# Design review: a minibinder against RuvC

The binder covered a largely helical surface of the crossover junction endodeoxyribonuclease RuvC, where methionines, aliphatic side chains and an aromatic patch lay among backbone groups available for hydrogen bonding.

Target sequence: MRILGIDPGYAIMGYGVLDYNGNRFKTVGYGSVETEAGLPMPERLKLLYDGLTEIIQKYEPDEVSIEELFFNRNVTTAIGVGEARGVAMLACVEGGLVVSEYTPMQIKQALVGYGKAEKAQVQMMVKTILNLPEVPKPDDTADAVAAAICHAHSRNARGLGR

Starting 76-residue minibinder: QLSLYLEFLRRAAEATPEEFERIAEELRAGADDPRIRNLAFIYENIYAQDQEMDPSEATEENTFRGRFRLIREILQ

Folding the sequences together gives this model.
Amino acid sequence: MRILGIDPGYAIMGYGVLDYNGNRFKTVGYGSVETEAGLPMPERLKLLYDGLTEIIQKYEPDEVSIEELFFNRNVTTAIGVGEARGVAMLACVEGGLVVSEYTPMQIKQALVGYGKAEKAQVQMMVKTILNLPEVPKPDDTADAVAAAICHAHSRNARGLGR
Amino acid sequence: QLSLYLEFLRRAAEATPEEFERIAEELRAGADDPRIRNLAFIYENIYAQDQEMDPSEATEENTFRGRFRLIREILQ
């Protein structure tokens, strides 16, 4: 089974692609879709959509894991992230993919064992669990990979293995 | 509860090859606790990778025990 993890953002959208079979991860690929500061938001959203569509076509994932939007004090930033997230979900649905959502607390709990873990701890666990030479960069990429691991853990706990 | 989780983490970091399967069995037996279930998930994943690792690719840090030493440091 192949999982695509997504950390939505309008400047940087992180992604991670893992194969998960028999309790074993294999890292297939990871990276980010980045949009240039100063572009109008509609153009940035199109770049995110096109970039994610290309990733879906390249890797042909079976399931998608997206971090759930968590409300914060900065309304302007939250709106832009929400727009990017909506574009990502649309690209996934058009690709015929089932999307699962996970809160930051769920991701932290899956990677570290408790929901109030520091982001740096989560990112170091990504490196260690997958035996990577370093923590994926940018941070958005590491967070996307963490969301994919969280999804595999949640599937395994529900006994959904094939 | 909390001390049991930390004790399993310590045992994994210090495990000998002969202990790997016994610890896995104990983690699965305790999996009603969400923290133990999470550790069991991580433990079995790393153990499976280690069993399939080419010995020529092994380093001090990427072995089963080495990775659990790193995990122990990360979670401290």

All structures were computer models, and the binding effects were predicted from them, not measured. Each step mutated the current lead, which at first was the starting design.

## Step 1: Q49N and E52F

In binder helix 3, Q49 touched target R24 and hydrogen-bonded to the I129 backbone, while E52 formed a salt bridge with R24. With both mutations, the complex was predicted to stay about as stable as before. N49 bonded to the target's F25 backbone and F52 lay against R24, so new contacts may have offset those lost. Neither mutation was kept.

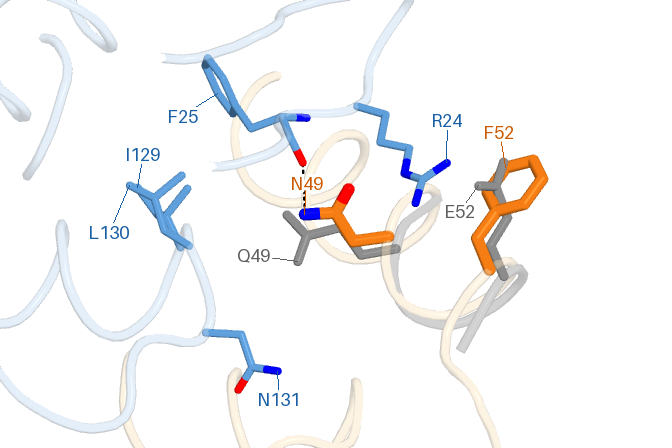
Q49N and E52F near target R24, F25 and I129, with old side chains gray, new ones orange and target residues blue. Here and below, any dashes link polar atoms that lie close in one sampled model; only those that persist from model to model count as bonds in the text.

## Step 2: P34F and I71L

P34 in helix 3 grazed target Q109, and I71 in helix 4 rested on target M125 and T128. Under these mutations, predicted affinity fell sharply. No reliable binding arrangement emerged, leaving it unclear whether leucine's different shape or the added ring was responsible.

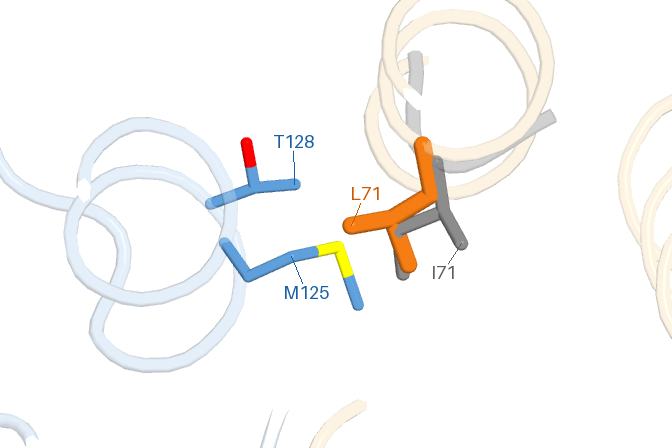
I71L beside target M125 and T128.

## Step 3: R37G, N62E and L75W

R37 brushed target H153 and A157, loop residue N62 brushed N131, and L75 sat against V112 and M125. The predicted effect of the mutations was weaker binding. W75 traded target M125 for Y114, while E62 engaged N131 more closely. Losing the methionine contact may have hurt, as may placing flexible glycine in helix 3.

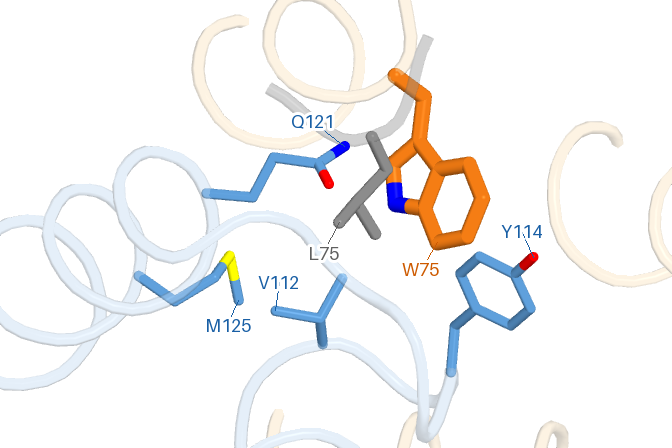
L75W among target V112, Y114 and M125.

## Step 4: I42R, I71V and L75D

I42 touched target I129, while I71 and L75 together covered target V112, M125 and T128. Owing to these mutations, the modelled complex weakened greatly and had no dependable geometry. Burying charges against a mostly nonpolar surface was a plausible cause.

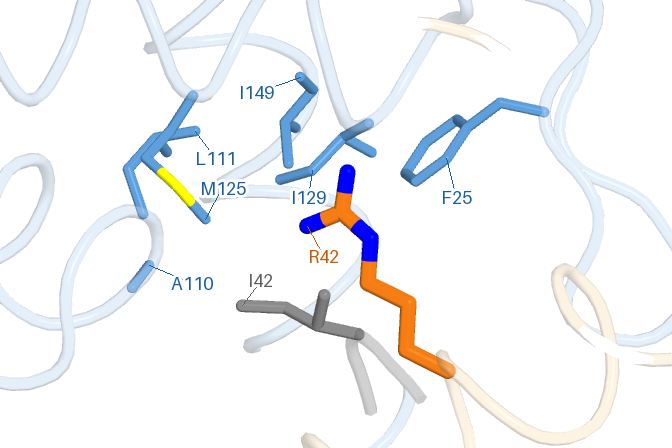
I42R overlaid on the current lead's pose, near target L111, M125 and I129.

## Step 5: F41Y, I42V and I46P

F41 nestled among target Y20, F25, A152, H153 and N156; I42 and, faintly, I46 touched target I129. Under the three mutations, computed affinity dropped steeply, and the binder could not be placed with confidence. Proline probably disrupted helix 3, although its effect was not isolated.

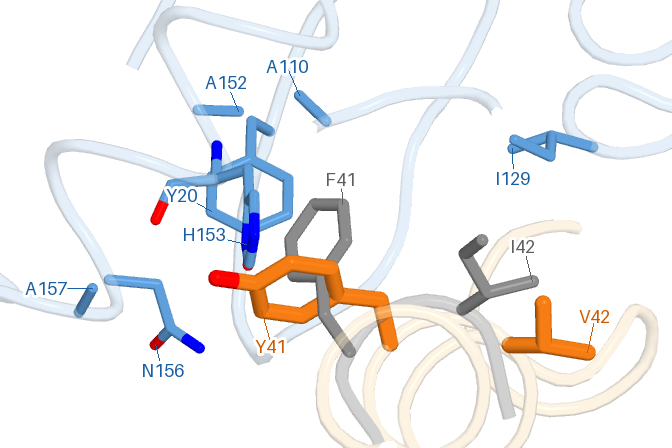
F41Y and I42V overlaid on the current lead's pose, near target Y20, I129 and H153.

## Step 6: R35H and F41S

R35 skimmed target G113, and F41 occupied the aromatic patch. The expected effect of replacing both was weaker binding. The binder's placement became uncertain, perhaps because small, polar serine could not cover the surface that the ring had buried.

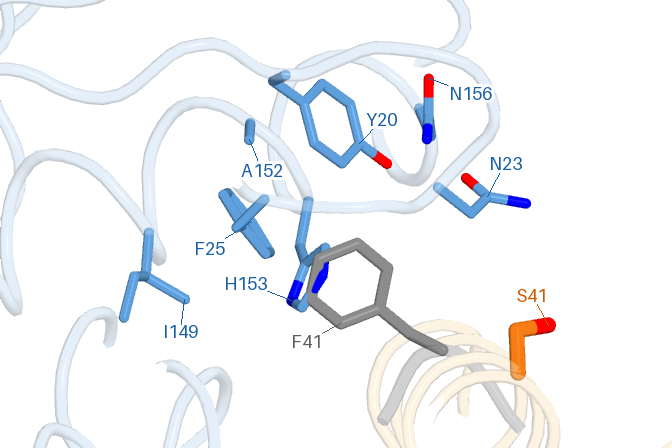
F41S facing target Y20, F25 and H153.

## Step 7: E52Q and I74F

E52 paired with target R24, while I74 contacted target Q121, M124 and M125 and hydrogen-bonded to Q121 through its own backbone. Owing to the mutations, the complex was predicted to weaken. Q52 still touched R24 without the salt bridge, and F74 retained only M124. Since step 1 had tolerated losing that bridge, a poorly fitting ring seemed the likelier cause.

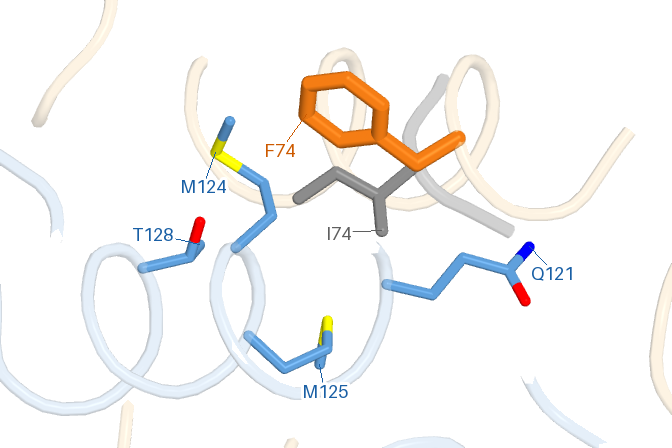
I74F beside target Q121, M124 and M125.

## Step 8: I46R and I71V

I46 lay at the edge of target I129, and I71 leaned on target M125 and T128. Under this pair, expected affinity went far down, with no convincing bound model. Arginine may have brought charge too near the nonpolar center, or the shorter valine may have left a gap.

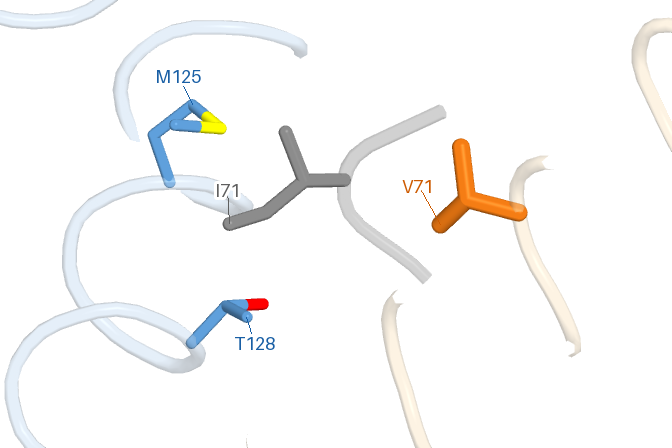
I71V overlaid on the current lead's pose, beside target M125 and T128.

## Step 9: F41L and N62L

F41 met the target's Y20, F25 and H153 rings, while N62 only just reached N131. The computed effect of the two leucines was weaker binding. L62 remained peripheral, but L41 touched only target H153 and L160, suggesting that a branched aliphatic group spanned this patch less well than a flat ring.

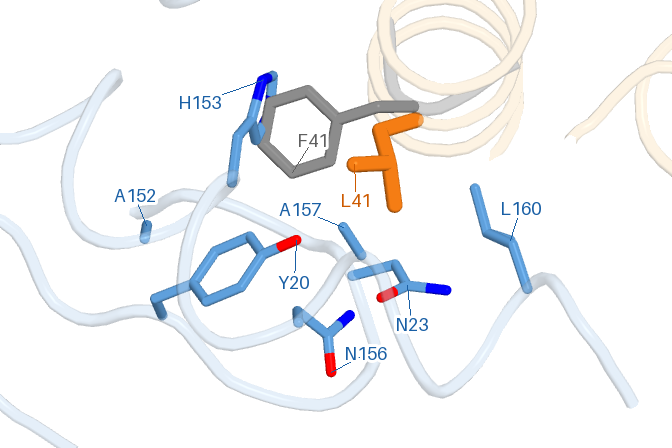
F41L near target Y20, H153 and L160.

## Step 10: G30N, R35E and N38T

G30 in helix 2 had no lasting target contact, R35 grazed target G113, and N38 hydrogen-bonded to the target backbone at Q109 and A110. Owing to these mutations, the modelled complex strengthened greatly, and the variant became the current lead.

T38 kept the Q109 bond and settled against target A110, G113 and H153. E35 made only glancing contacts, and N30 stayed off the interface. Threonine offers both a hydroxyl and a methyl group, which plausibly suited this mixed surface, but no mutation was tested alone.

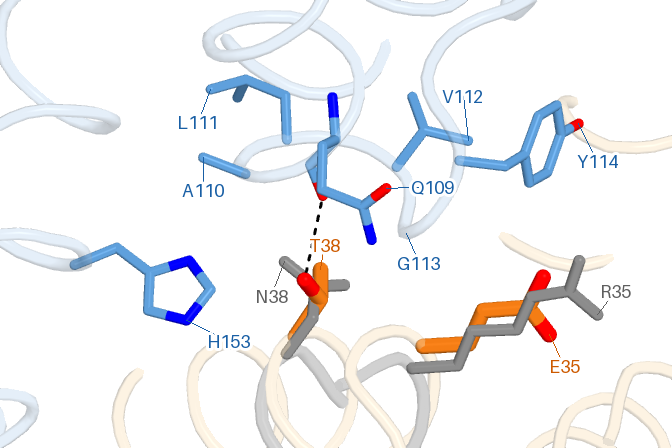
N38T and R35E near target Q109, A110, G113 and H153.

## Step 11: R28Y and R67L

R28 had no steady partner on the target, whereas R67 in helix 4 hydrogen-bonded to the target's T128 backbone and lay along T128 and N131. Under the mutations, predicted affinity plunged, and no trustworthy pose remained. Leucine lacks arginine's reach and side-chain hydrogen bond donors, which may explain the loss.

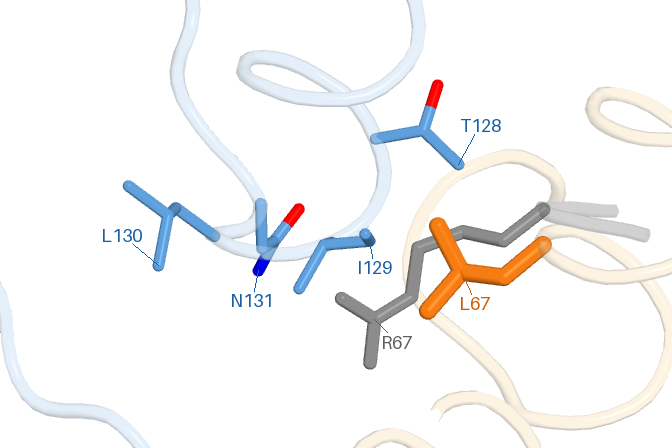
R67L beside target T128 and N131.

## Step 12: I42D, N45I and A48Q

In the current lead, I42 touched target M125 and I129, N45 touched F25, and A48 touched N23 and R24. The predicted effect of mutating all three was much weaker binding. D42 lost M125 and Q48 lost R24, although I45 spread across target N23, R24 and F25. A carboxylate against nonpolar I129 was the most plausible liability.

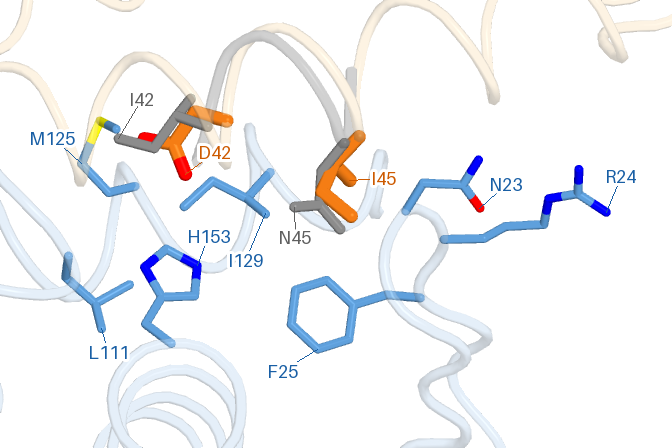
N45I and I42D near target F25, M125 and I129.

## Step 13: E44R, N62T and R67K

E44 and N62 lightly touched target N23 and N131, respectively, while R67 bonded to the T128 backbone. Owing to the mutations, the computed complex weakened. R44 gained a hydrogen bond to N23 and T62 drew closer to N131, but K67 lost the backbone bond despite keeping its neighbors. With step 11, this suggested that arginine's guanidinium group mattered beyond its charge.

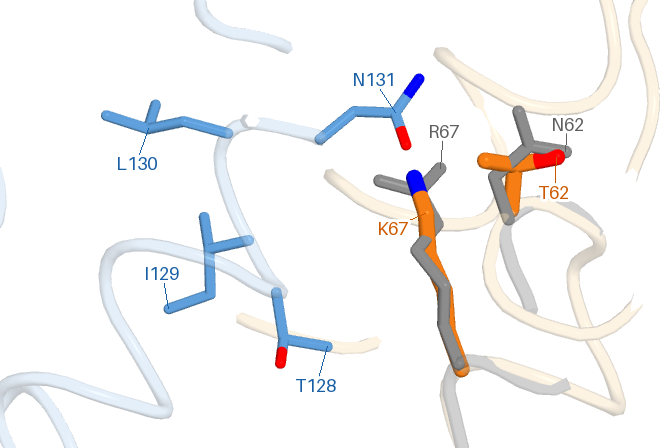
R67K and N62T beside target T128 and N131.

## Step 14: A48P and I71E

A48 sat against target N23 and R24, and I71 against target M125 and T128. Under these mutations, predicted affinity fell heavily, leaving no well-defined complex. Either a proline within helix 3 or a charge against methionine could have accounted for it.

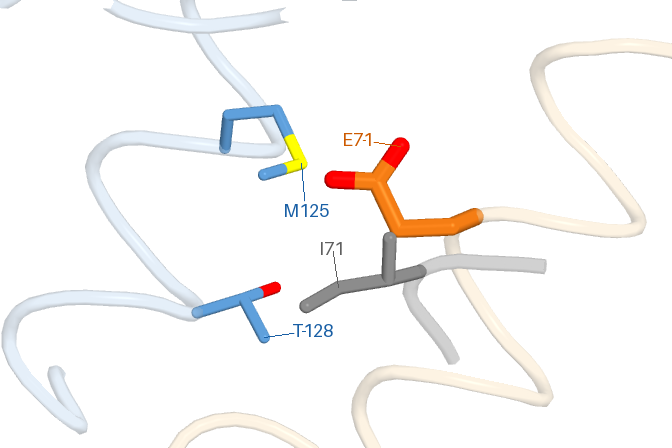
I71E overlaid on the current lead's pose, beside target M125 and T128.

## Step 15: P34A and F41W

P34 skimmed target Q109, and F41 contacted target Y20, F25, I149, A152 and H153. The modelled effect of the pair was weaker binding. Yet W41 kept those partners, added N156 and hydrogen-bonded to Y20, while A34 lost Q109 and binder A48 lost target R24. The contacts did not clearly explain the result; the larger ring may have shifted helix 3.

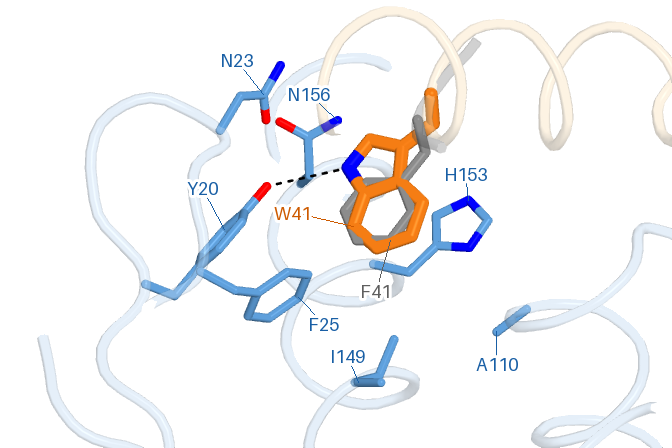
F41W among target Y20, F25, H153 and N156.

## Step 16: E35R and E73R

E35 brushed target Q109, G113 and Y114, and E73 had no persistent target contact. Owing to these mutations, the complex was predicted to strengthen, and both were kept. R35, restoring the starting residue, remained peripheral, and R73 stayed off the interface. Binder N45 gained a bond to the target's N23 backbone and L75 regained target M125, while binder Y5 lost its bond to V112 and E52 its salt bridge. These mixed shifts offered no clear explanation, but the reversal suggested that E35 had not driven step 10's gain.

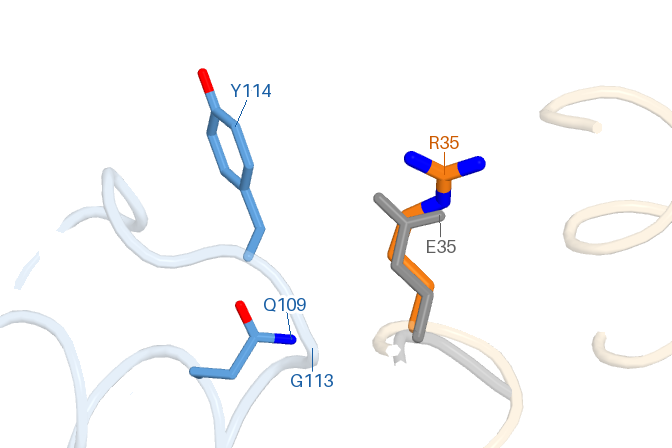
E35R near target Q109, G113 and Y114.

## The final design: G30N, N38T and E73R

Step 16 gave the best design overall, with a confidently modelled interface and far stronger predicted binding than the start.

Final sequence: QLSLYLEFLRRAAEATPEEFERIAEELRANADDPRIRTLAFIYENIYAQDQEMDPSEATEENTFRGRFRLIRRILQ

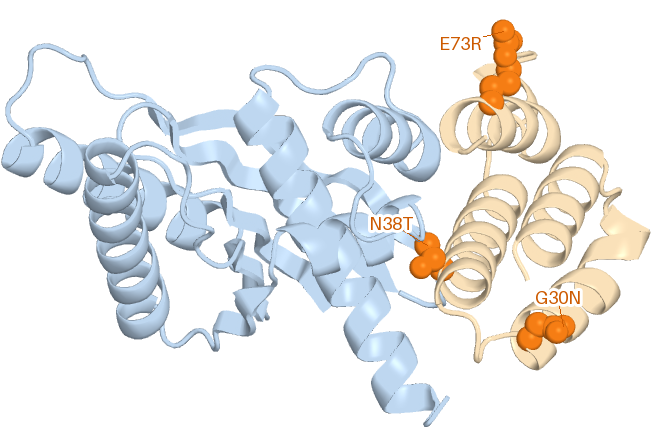
The final complex, with the target pale blue, the binder pale orange and side chains differing from the start as orange spheres.

## What RuvC wanted from a binder

Binder helices 3 and 4 carried the interface, though individual preferences remained inferences because mutations always came in groups. On helix 3, the predictions favored threonine at 38 against target Q109 and A110, phenylalanine at 41 in the aromatic patch, and nonpolar isoleucine at 42 over target M125 and I129. On helix 4, they favored arginine at 67 to reach the target backbone, and aliphatic I71, I74 and L75 around target M125. Binder positions 49 and 52 appeared more tolerant.

The predictions disfavored designs with charges at binder positions 42, 46, 71 or 75, prolines in the middle of helix 3, or bulky rings at 74 or 75. Even conservative replacements of F41, R67 or I71 appeared only in designs predicted to bind more weakly.